The target was an ANTAR domain-containing protein from Streptomyces.

Target sequence: MDRTVTTHGERQEWWKLTVELSGPDAAAGRELAELRAENEKLRRTAAGRMVIERALGMVSALVPCTGRRARTLLVDVAQHCDVSLRVVAAALVAGGEGEALPDGMRHELSRALRRFHATERH

Starting nanobody: EVQLVESGGGLVQPGGSLTLSCAASGFTFRRYNDAWYRQAPGKKRELVAGIYLWGIITYMDSVKGRFTISRDNAKNSVYLQMNSLRAEDTAVYYCARIELFGGGTRSTEHWGQGTLVTVSS

Folding the sequences together gives this model.
């Protein structure tokens, strides 16, 4: 009895393992690996966007400002700390759950907040 | 229910000191900022000092070095120590708390009724 792969390889006759080669089983294995790698990349990208949105929400909620000003604040901190926006965002979210901010980041956030107060206008 | 009540305002001479108190009650969440705002007649309300969630304290430039914001968790109270008072500090002072909900992206603002500080000879 044949597990033929009229579809992709699941129903093939193992028995003709001679089948090999760049046969359907090998191609299916590469396709699965590629899909898994792409899925993991998409999940990491989505997680990074989520933490940035959470940090923006926290800043917008705690500092009466528009989301545009909140993003500017986070970008300012990231630039002065020489880290990515995602790194700043993750630290702020963790800090809202009780973890301490890195000392350098806490200092830069304090300076950024002072700059915002100095620049609010009419 | 939730409530912020300011006290400690009054009449004081220039160079004098006052301590404002803000008693908080009815709050069940633990993620918030506390701040003091003030509003002088004919002027917009302005942030005087704040304690942010991340432990960051800020002051407006004109009060830095003269005013100190602090918090006593055991008494559920926020304080503003005001030293070297000037006529320009005359205003109604408001305690405010911004409380976070929903994973930290939603907030509710709470305000007290205000306490008057008059700095006059």
């Amino acid at each position: 009895m044949d597990r033929t792969v009229t579809t992709h390889g699941e129903r093939q006759e193992w028995w003709k393992l001679t089948v090999e080669l760049s046969g359907p089983d090998a191609a299916a294995g590469r396709e699965l690996a590629e899909l898994r790698a792409e899925n993991e990349k998409l999940r990491r990208t989505a997680a990074g966007r989520m933490v940035i949105e959470r940090a923006l929400g926290m800043v917008s909620a705690l500092v009466p400002c528009t989301g545009r000003r909140a993003r500017t604040l986070l970008v300012d901190v990231a630039q002065h700390c020489d880290v990515s926006l995602r790194v700043v965002a993750a630290a702020l979210v963790a800090g809202g759950e009780g973890e301490a901010l890195p000392d350098g980041m806490r200092h830069e956030l304090s300076r950024a907040l002072r700059r915002f107060h100095a620049t609010e206008r009419h | 229910e939730v409530q912020l009540v300011e006290s400690g305002g009054g009449l004081v001479q220039p160079g004098g000191s006052l301590t404002l108190s803000c008693a908080a009650s009815g709050f069940t969440f633990r993620r918030y900022n506390d701040a003091w705002y003030r509003q002088a007649p004919g002027k917009k309300r302005e942030l005087v000092a704040g304690i942010y969630l991340w432990g960051i304290i800020t002051y407006m430039d004109s009060v830095k070095g003269r005013f100190t914001i602090s918090r006593d968790n055991a008494k559920n109270s926020v304080y503003l120590q005001m030293n070297s008072l000037r006529a320009e500090d005359t205003a109604v002072y408001y305690c405010a708390r911004i409380e976070l909900f929903g994973g930290g992206t939603r907030s509710t603002e709470h305000w007290g009724q205000g306490t008057l500080v008059t700095v006059s000879s």

Every structure and binding effect described here was computed, not measured.

The first mutant changed the binder with N33→V and W54→Y (numbered sequentially along the chain). N33 had hydrogen-bonded to the backbone of target L62, while W54 sat among target M58, L62, L92, G95, L101 and L109 and bonded to the L92 backbone. With these changes, the binder was predicted to grip far worse. No reliable bound structure emerged, but tyrosine may have filled that greasy pocket less well than tryptophan. The starting design remained the current lead.

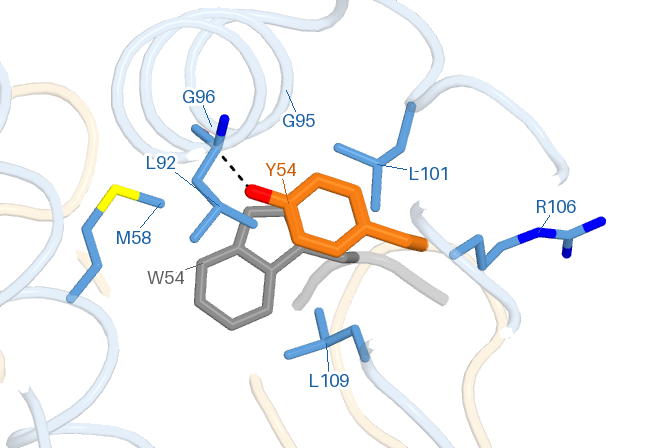
W54→Y near target M58, L92 and L101, with the old side chain gray, the new one orange and target residues blue. These views use one predicted model apiece and draw its polar contacts as dashes; the description keeps to bonds found in a majority of the models.

The next mutant paired N33→F, beside target L62, with I56→F in CDR2, where isoleucine had rested on target R106, L109 and S110. The pair sharply reduced predicted binding relative to the current lead. The binder could not be placed with confidence, perhaps because one or both rings needed more room than was available.

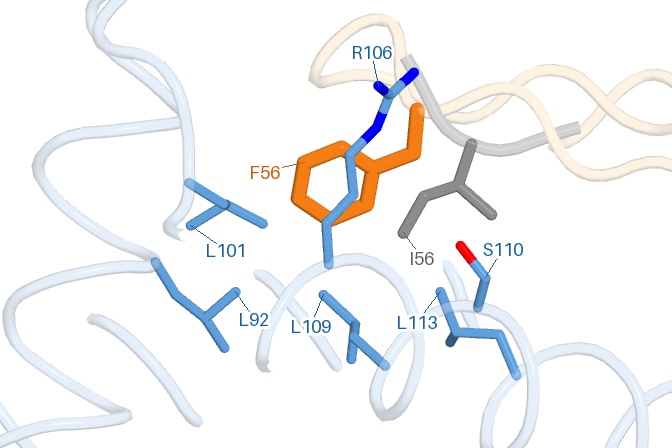
I56→F beside target R106, L109, S110 and L113.

Then came I56→T, at the same spot on the target helix, and G104→F in CDR3, where glycine had only grazed target G57 and M58. The computed effect on binding was an increase, and this mutant became the current lead. In a shifted pose, T56 met target S110 and L113, F104 lay against target M58, V93, G96 and E97, and binder Y37 bonded to the target's L62 backbone. A small polar residue near serine could have helped, as could the added ring surface.

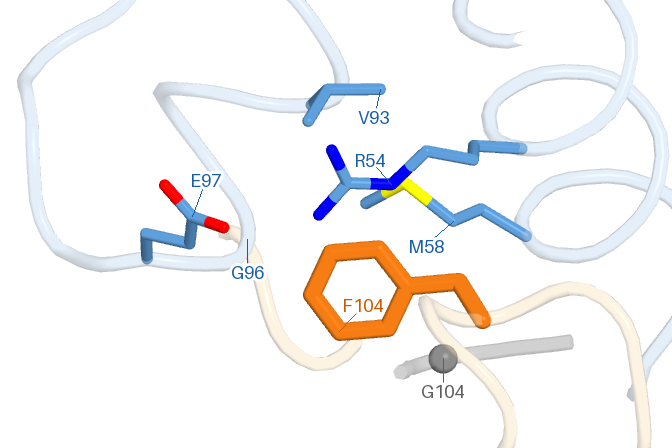
G104→F with target M58, V93, G96 and E97.

N33→W and F104→V altered the binder's contacts with target L62 and with the patch around target M58 and V93, respectively. The modelled complex weakened greatly and had no dependable pose. Crowding from tryptophan was one plausible cause, though it could not be separated from the loss of the F104 ring.

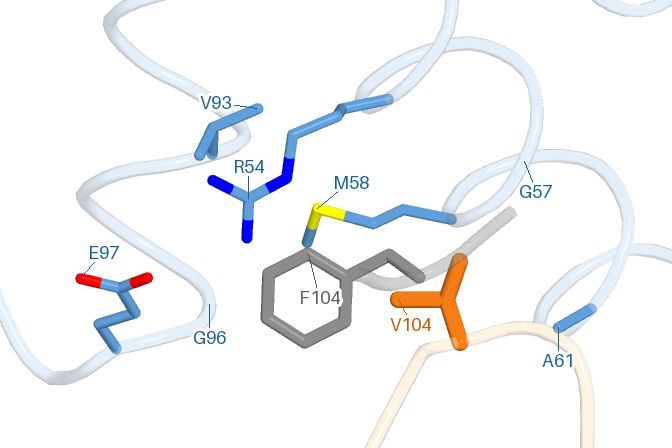
F104→V near target M58, V93, G96 and E97.

T58→V replaced a CDR2 residue touching target H117, and F104→L replaced the ring lying on target M58 and V93. This mutant was predicted to perform better than the current lead, and both changes were kept. The pose moved, with V58 contacting target L113, R114 and H117 and binder R31 reaching target G98. L104 held no lasting contact, so the ring was apparently dispensable. Trading threonine's hydroxyl for a methyl probably suited the nonpolar surface around target L113.

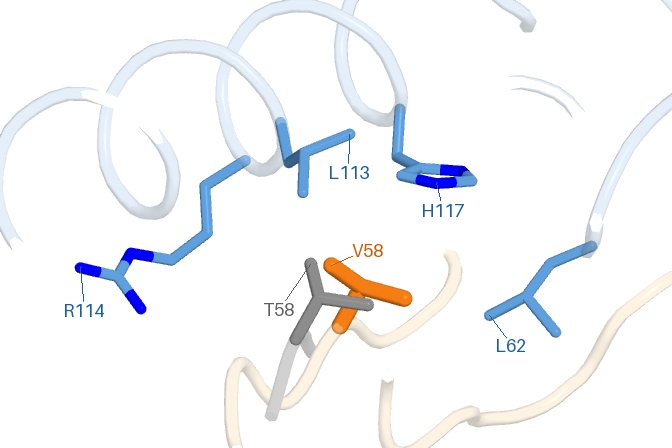
T58→V facing target L113, R114 and H117.

Two CDR3 changes followed, I98→M and G103→Y. I98 had leaned on target A61 and L62, while G103 brushed target M50 and R54. With this pair, the binder was expected to hold the target less well than the current lead. M98 kept only the A61 contact and Y103 found no steady partner, suggesting that some packing was lost for little return.

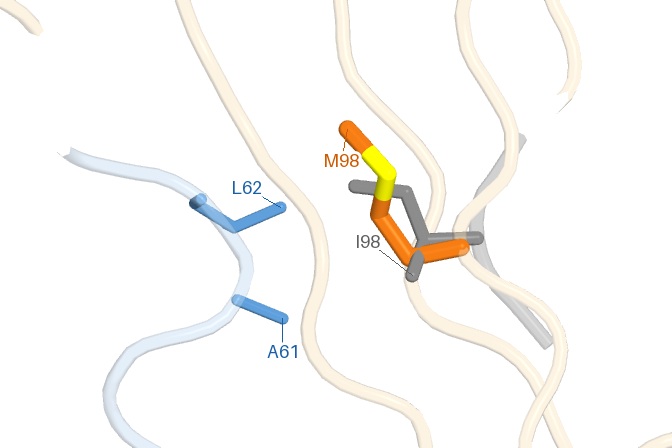
I98→M next to target A61 and L62.

A35→R and F101→D put charges where the binder had lightly touched target L62 and R54, respectively. Together they lowered predicted binding. R35 hydrogen-bonded to the backbone of target L62 and V63, but D101 made no consistent contact. The binder also shifted, and its framework residues Y37 and L47 lost their bond and packing with target L62. The new bonds may not have repaid those losses.

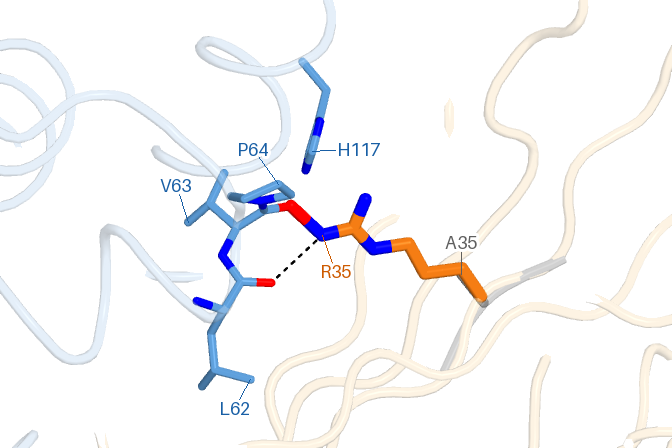
A35→R near target L62, V63 and P64, with the old binder overlaid on the new pose.

In CDR2, I57→W changed a residue that skimmed target R114, and V58→M changed one seated on target L113, R114 and H117. The predicted result was a large drop in binding from the current lead. Local contacts did not explain it: M58 kept the same partners, and the W57 backbone bonded to target S110. The bulkier pair may have driven the accompanying shift in pose, which again cost binder Y37 and L47 their hold on target L62.

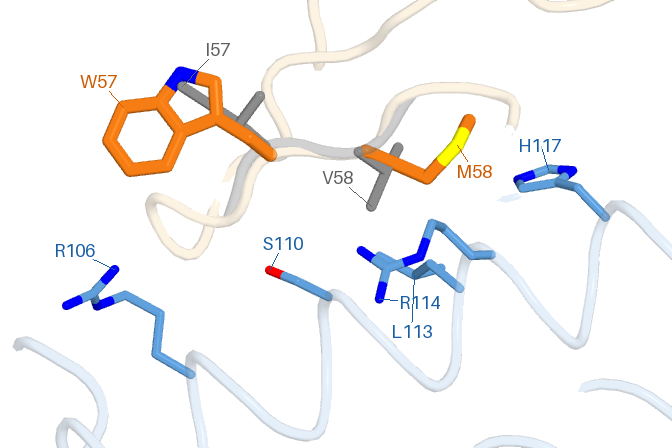
I57→W and V58→M along target S110, L113, R114 and H117, with the old binder overlaid on the new pose.

W54→L came with T56→V. In the current lead, W54 nestled among target M58, V59, L92, L101, L109 and L113, and T56 hydrogen-bonded to target S110. Owing to these changes, the modelled complex weakened. The pose shifted, leaving L54 against just target G95 and L101, while V56 touched target L109 and S110 without the bond. Leucine probably underfilled the pocket, and valine had no hydroxyl to offer.

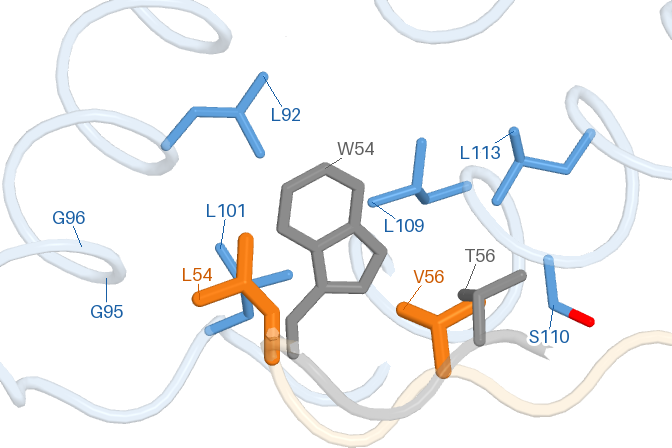
W54→L and T56→V among target G95, L101, L109 and S110.

G50→W and G103→E gave side chains to two binder glycines, the first just reaching target L62 and the second target M50 and R54. In the predictions, this mutant fared worse than the current lead. W50 met target P64, and the E103 backbone bonded to target R54. Making room for tryptophan may have displaced the binder, whose R31, Y37 and L47 all lost contacts.

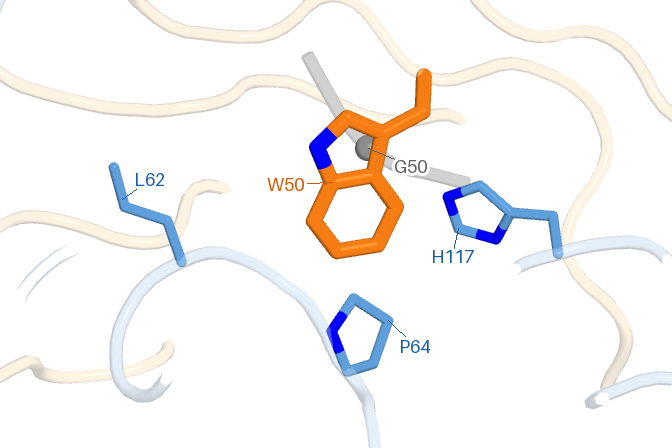
G50→W near target L62, P64 and H117.

Another mutant combined N33→T with T56→V. By now N33 only brushed target A61 and L62, while T56 lay against target S110 and L113, bonding to the serine. The predicted grip was weaker than the current lead's. In a shifted pose, T33 hardly reached target L62, and V56 rested on target R106, L109 and S110. Valine is close to threonine in size, which pointed to the missing hydroxyl, although the change at 33 could also have mattered.

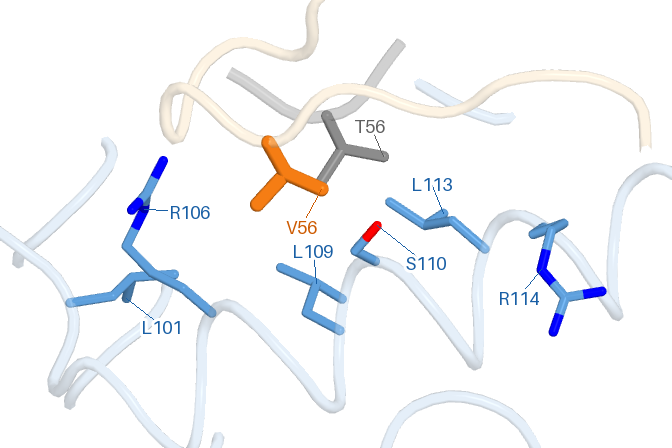
T56→V beside target R106, L109 and S110.

Y52→N and V58→H both changed residues touching target L113. Y52 had also packed against target V59 and L62 and hydrogen-bonded to H117 and the V59 backbone, while binder V58 also touched target R114 and H117. The pair cut predicted binding severely and left no trustworthy pose. Asparagine was probably too short to span tyrosine's partners, and histidine may have been too large or polar for valine's place.

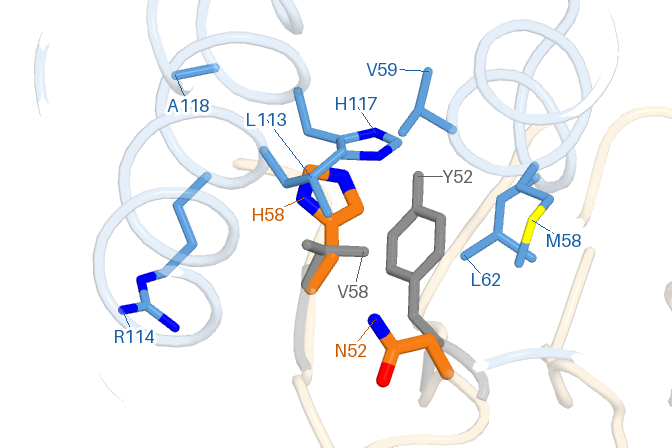
Y52→N and V58→H near target V59, L62, L113 and H117, with the mutant overlaid on the earlier design's pose.

N33→S altered the binder's faint contact with target A61 and L62, and W54→R replaced the ring in the target's leucine-rich pocket. Computed binding fell far below that of the current lead. The bound arrangement was uncertain, but burying a charge among nonpolar side chains would likely have been costly.

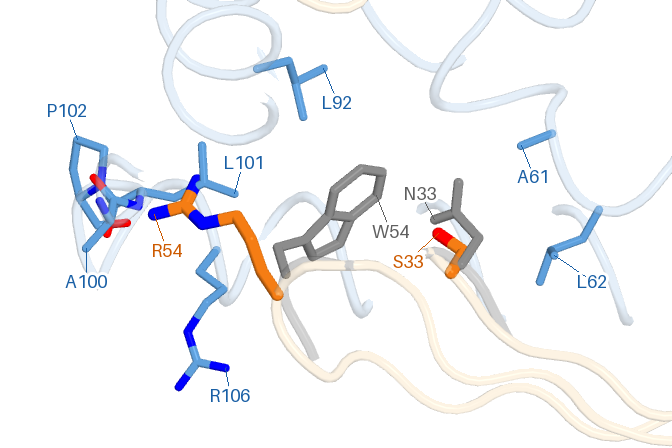
W54→R and N33→S near target A61, L62, L92 and L101, with the mutant overlaid on the earlier design's pose.

In CDR3, L100→R replaced a leucine resting on target M58, and L104→G removed a side chain with no stable partner. The modelled complex strengthened, making this mutant the current lead. R100 packed against target A61 with no salt bridge, and G104 had no steady contact either. Elsewhere, binder W54 regained its contact with target G95 and its bond to the L92 backbone, though binder D61 lost a salt bridge to target R121. The benefit may have been indirect, through better seating of CDR2.

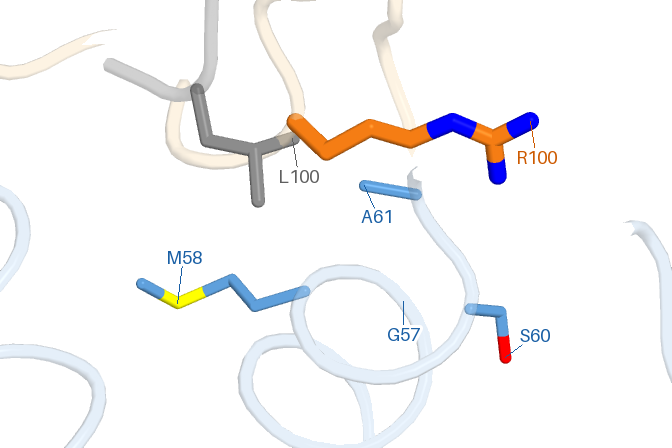
L100→R beside target G57, M58, S60 and A61.

W54→F was tried with Y59→Q. W54 had filled its pocket and bonded to the backbone of target L92, whereas Y59 scarcely met target H117. This mutant was predicted to perform far worse than the current lead, with no convincing bound structure. Phenylalanine lacks both tryptophan's size and its ring NH, so being aromatic was probably not enough.

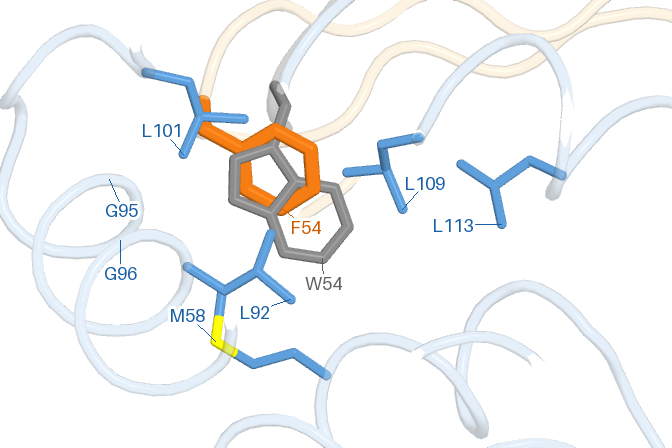
W54→F among target M58, L92, L101, L109 and L113.

L53→Y changed a CDR2 residue lying on target M58 and G96, and G104→A added a methyl where there had been no persistent contact. The binder's expected hold on the target became much weaker. Y53 kept leucine's partners, added target G95 and bonded to the backbone of target L92, while binder W54 lost its own bond there. Tyrosine may have gained its contacts at its neighbor's expense.

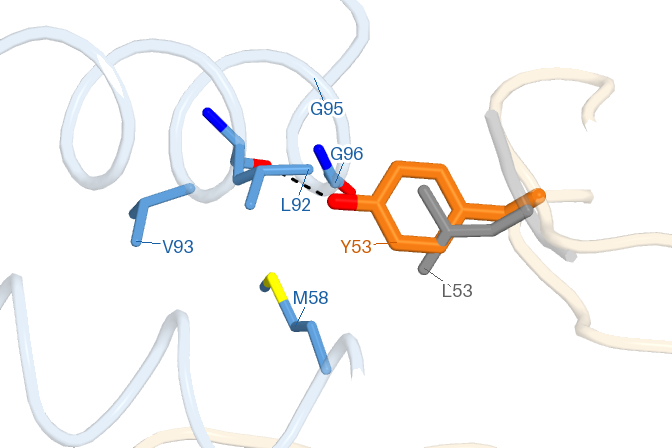
L53→Y with target M58, L92, G95 and G96.

R31→F and I57→T changed two hydrogen-bonding residues. R31, in CDR1, had bonded to the backbone of target G98 and E99, and I57 had used its own backbone to bond to target R114. The pair greatly reduced predicted binding, and no pose could be assigned reliably. Losing arginine seemed the likelier cause, since a phenyl ring cannot make such bonds, whereas a backbone bond can survive a new side chain.

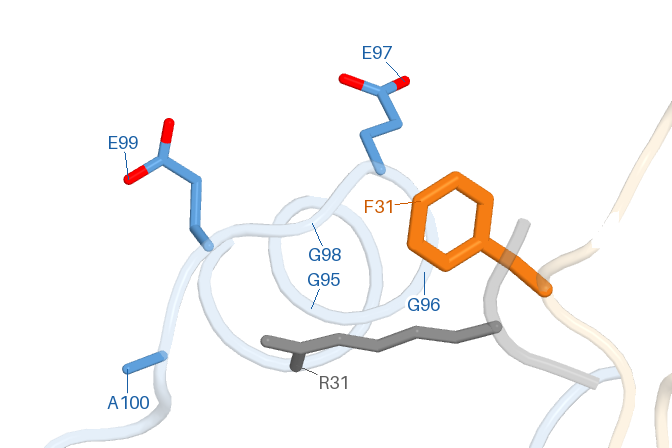
R31→F near target E97, G98 and E99, with the mutant overlaid on the earlier design's pose.

Y59→S and R100→F replaced a residue glancing off target H117 and one packed against target A61. Predicted binding was essentially unchanged, so the current lead stayed. S59 made no regular contact, while F100 spread over target G57, M58 and A61. That extra packing may have been offset by contacts lost at binder L53, W54 and I98.

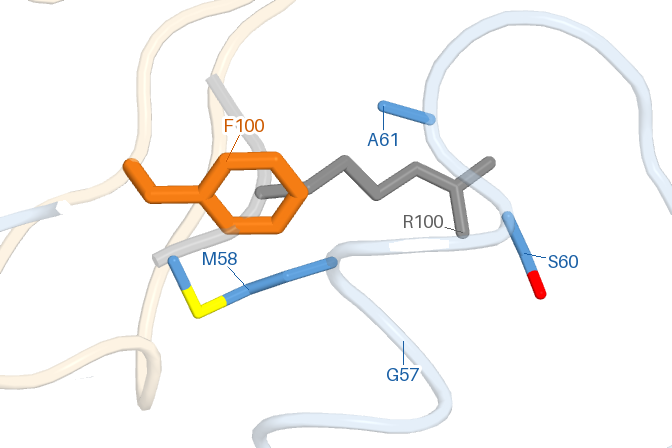
R100→F beside target G57, M58 and A61.

The best design overall carried I56→T, T58→V and L100→R, with position 104 back at its original glycine. It was predicted to bind far better than the starting nanobody, and its interface was modelled with confidence.

Final sequence: EVQLVESGGGLVQPGGSLTLSCAASGFTFRRYNDAWYRQAPGKKRELVAGIYLWGTIVYMDSVKGRFTISRDNAKNSVYLQMNSLRAEDTAVYYCARIERFGGGTRSTEHWGQGTLVTVSS

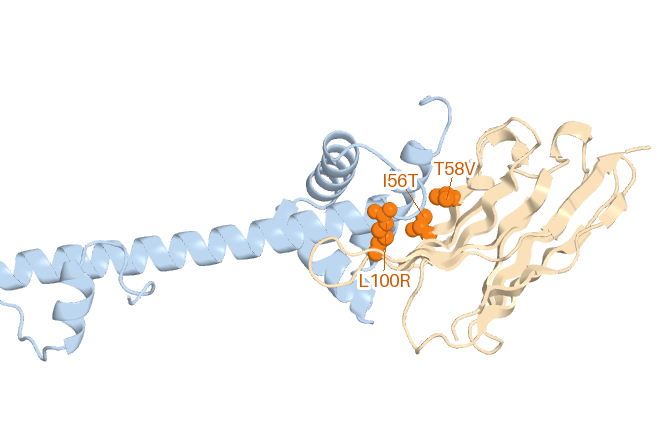
The whole final complex, with the target pale blue, the binder pale orange and side chains that differ from the start shown as orange spheres.

Because every mutant carried two changes, preferences at single positions remained inferences. The predictions favored an interface centered on CDR2, with tryptophan at binder position 54 filling the pocket lined by target M58, V59, L92, L101, L109 and L113 and bonding to the L92 backbone. Around it, they favored tyrosine at 52 to span target L62, L113 and H117, and leucine at 53 against target M58 and G96. Along the target helix, small side chains did best: threonine at 56, with a hydroxyl for target S110, and valine at 58 against target L113, R114 and H117.

Outside CDR2, the predictions favored keeping binder R31 for the backbone of target G98 and E99, asparagine at 33, and framework Y37 and L47 against target L62. CDR3 appeared more tolerant at position 100, where arginine and phenylalanine fared alike, and needed no side chain at 104. They argued against replacing W54, even with another aromatic, and against adding bulk at binder positions 33, 35, 50, 53 or 56 to 58, where any new contacts tended to come at the cost of existing ones.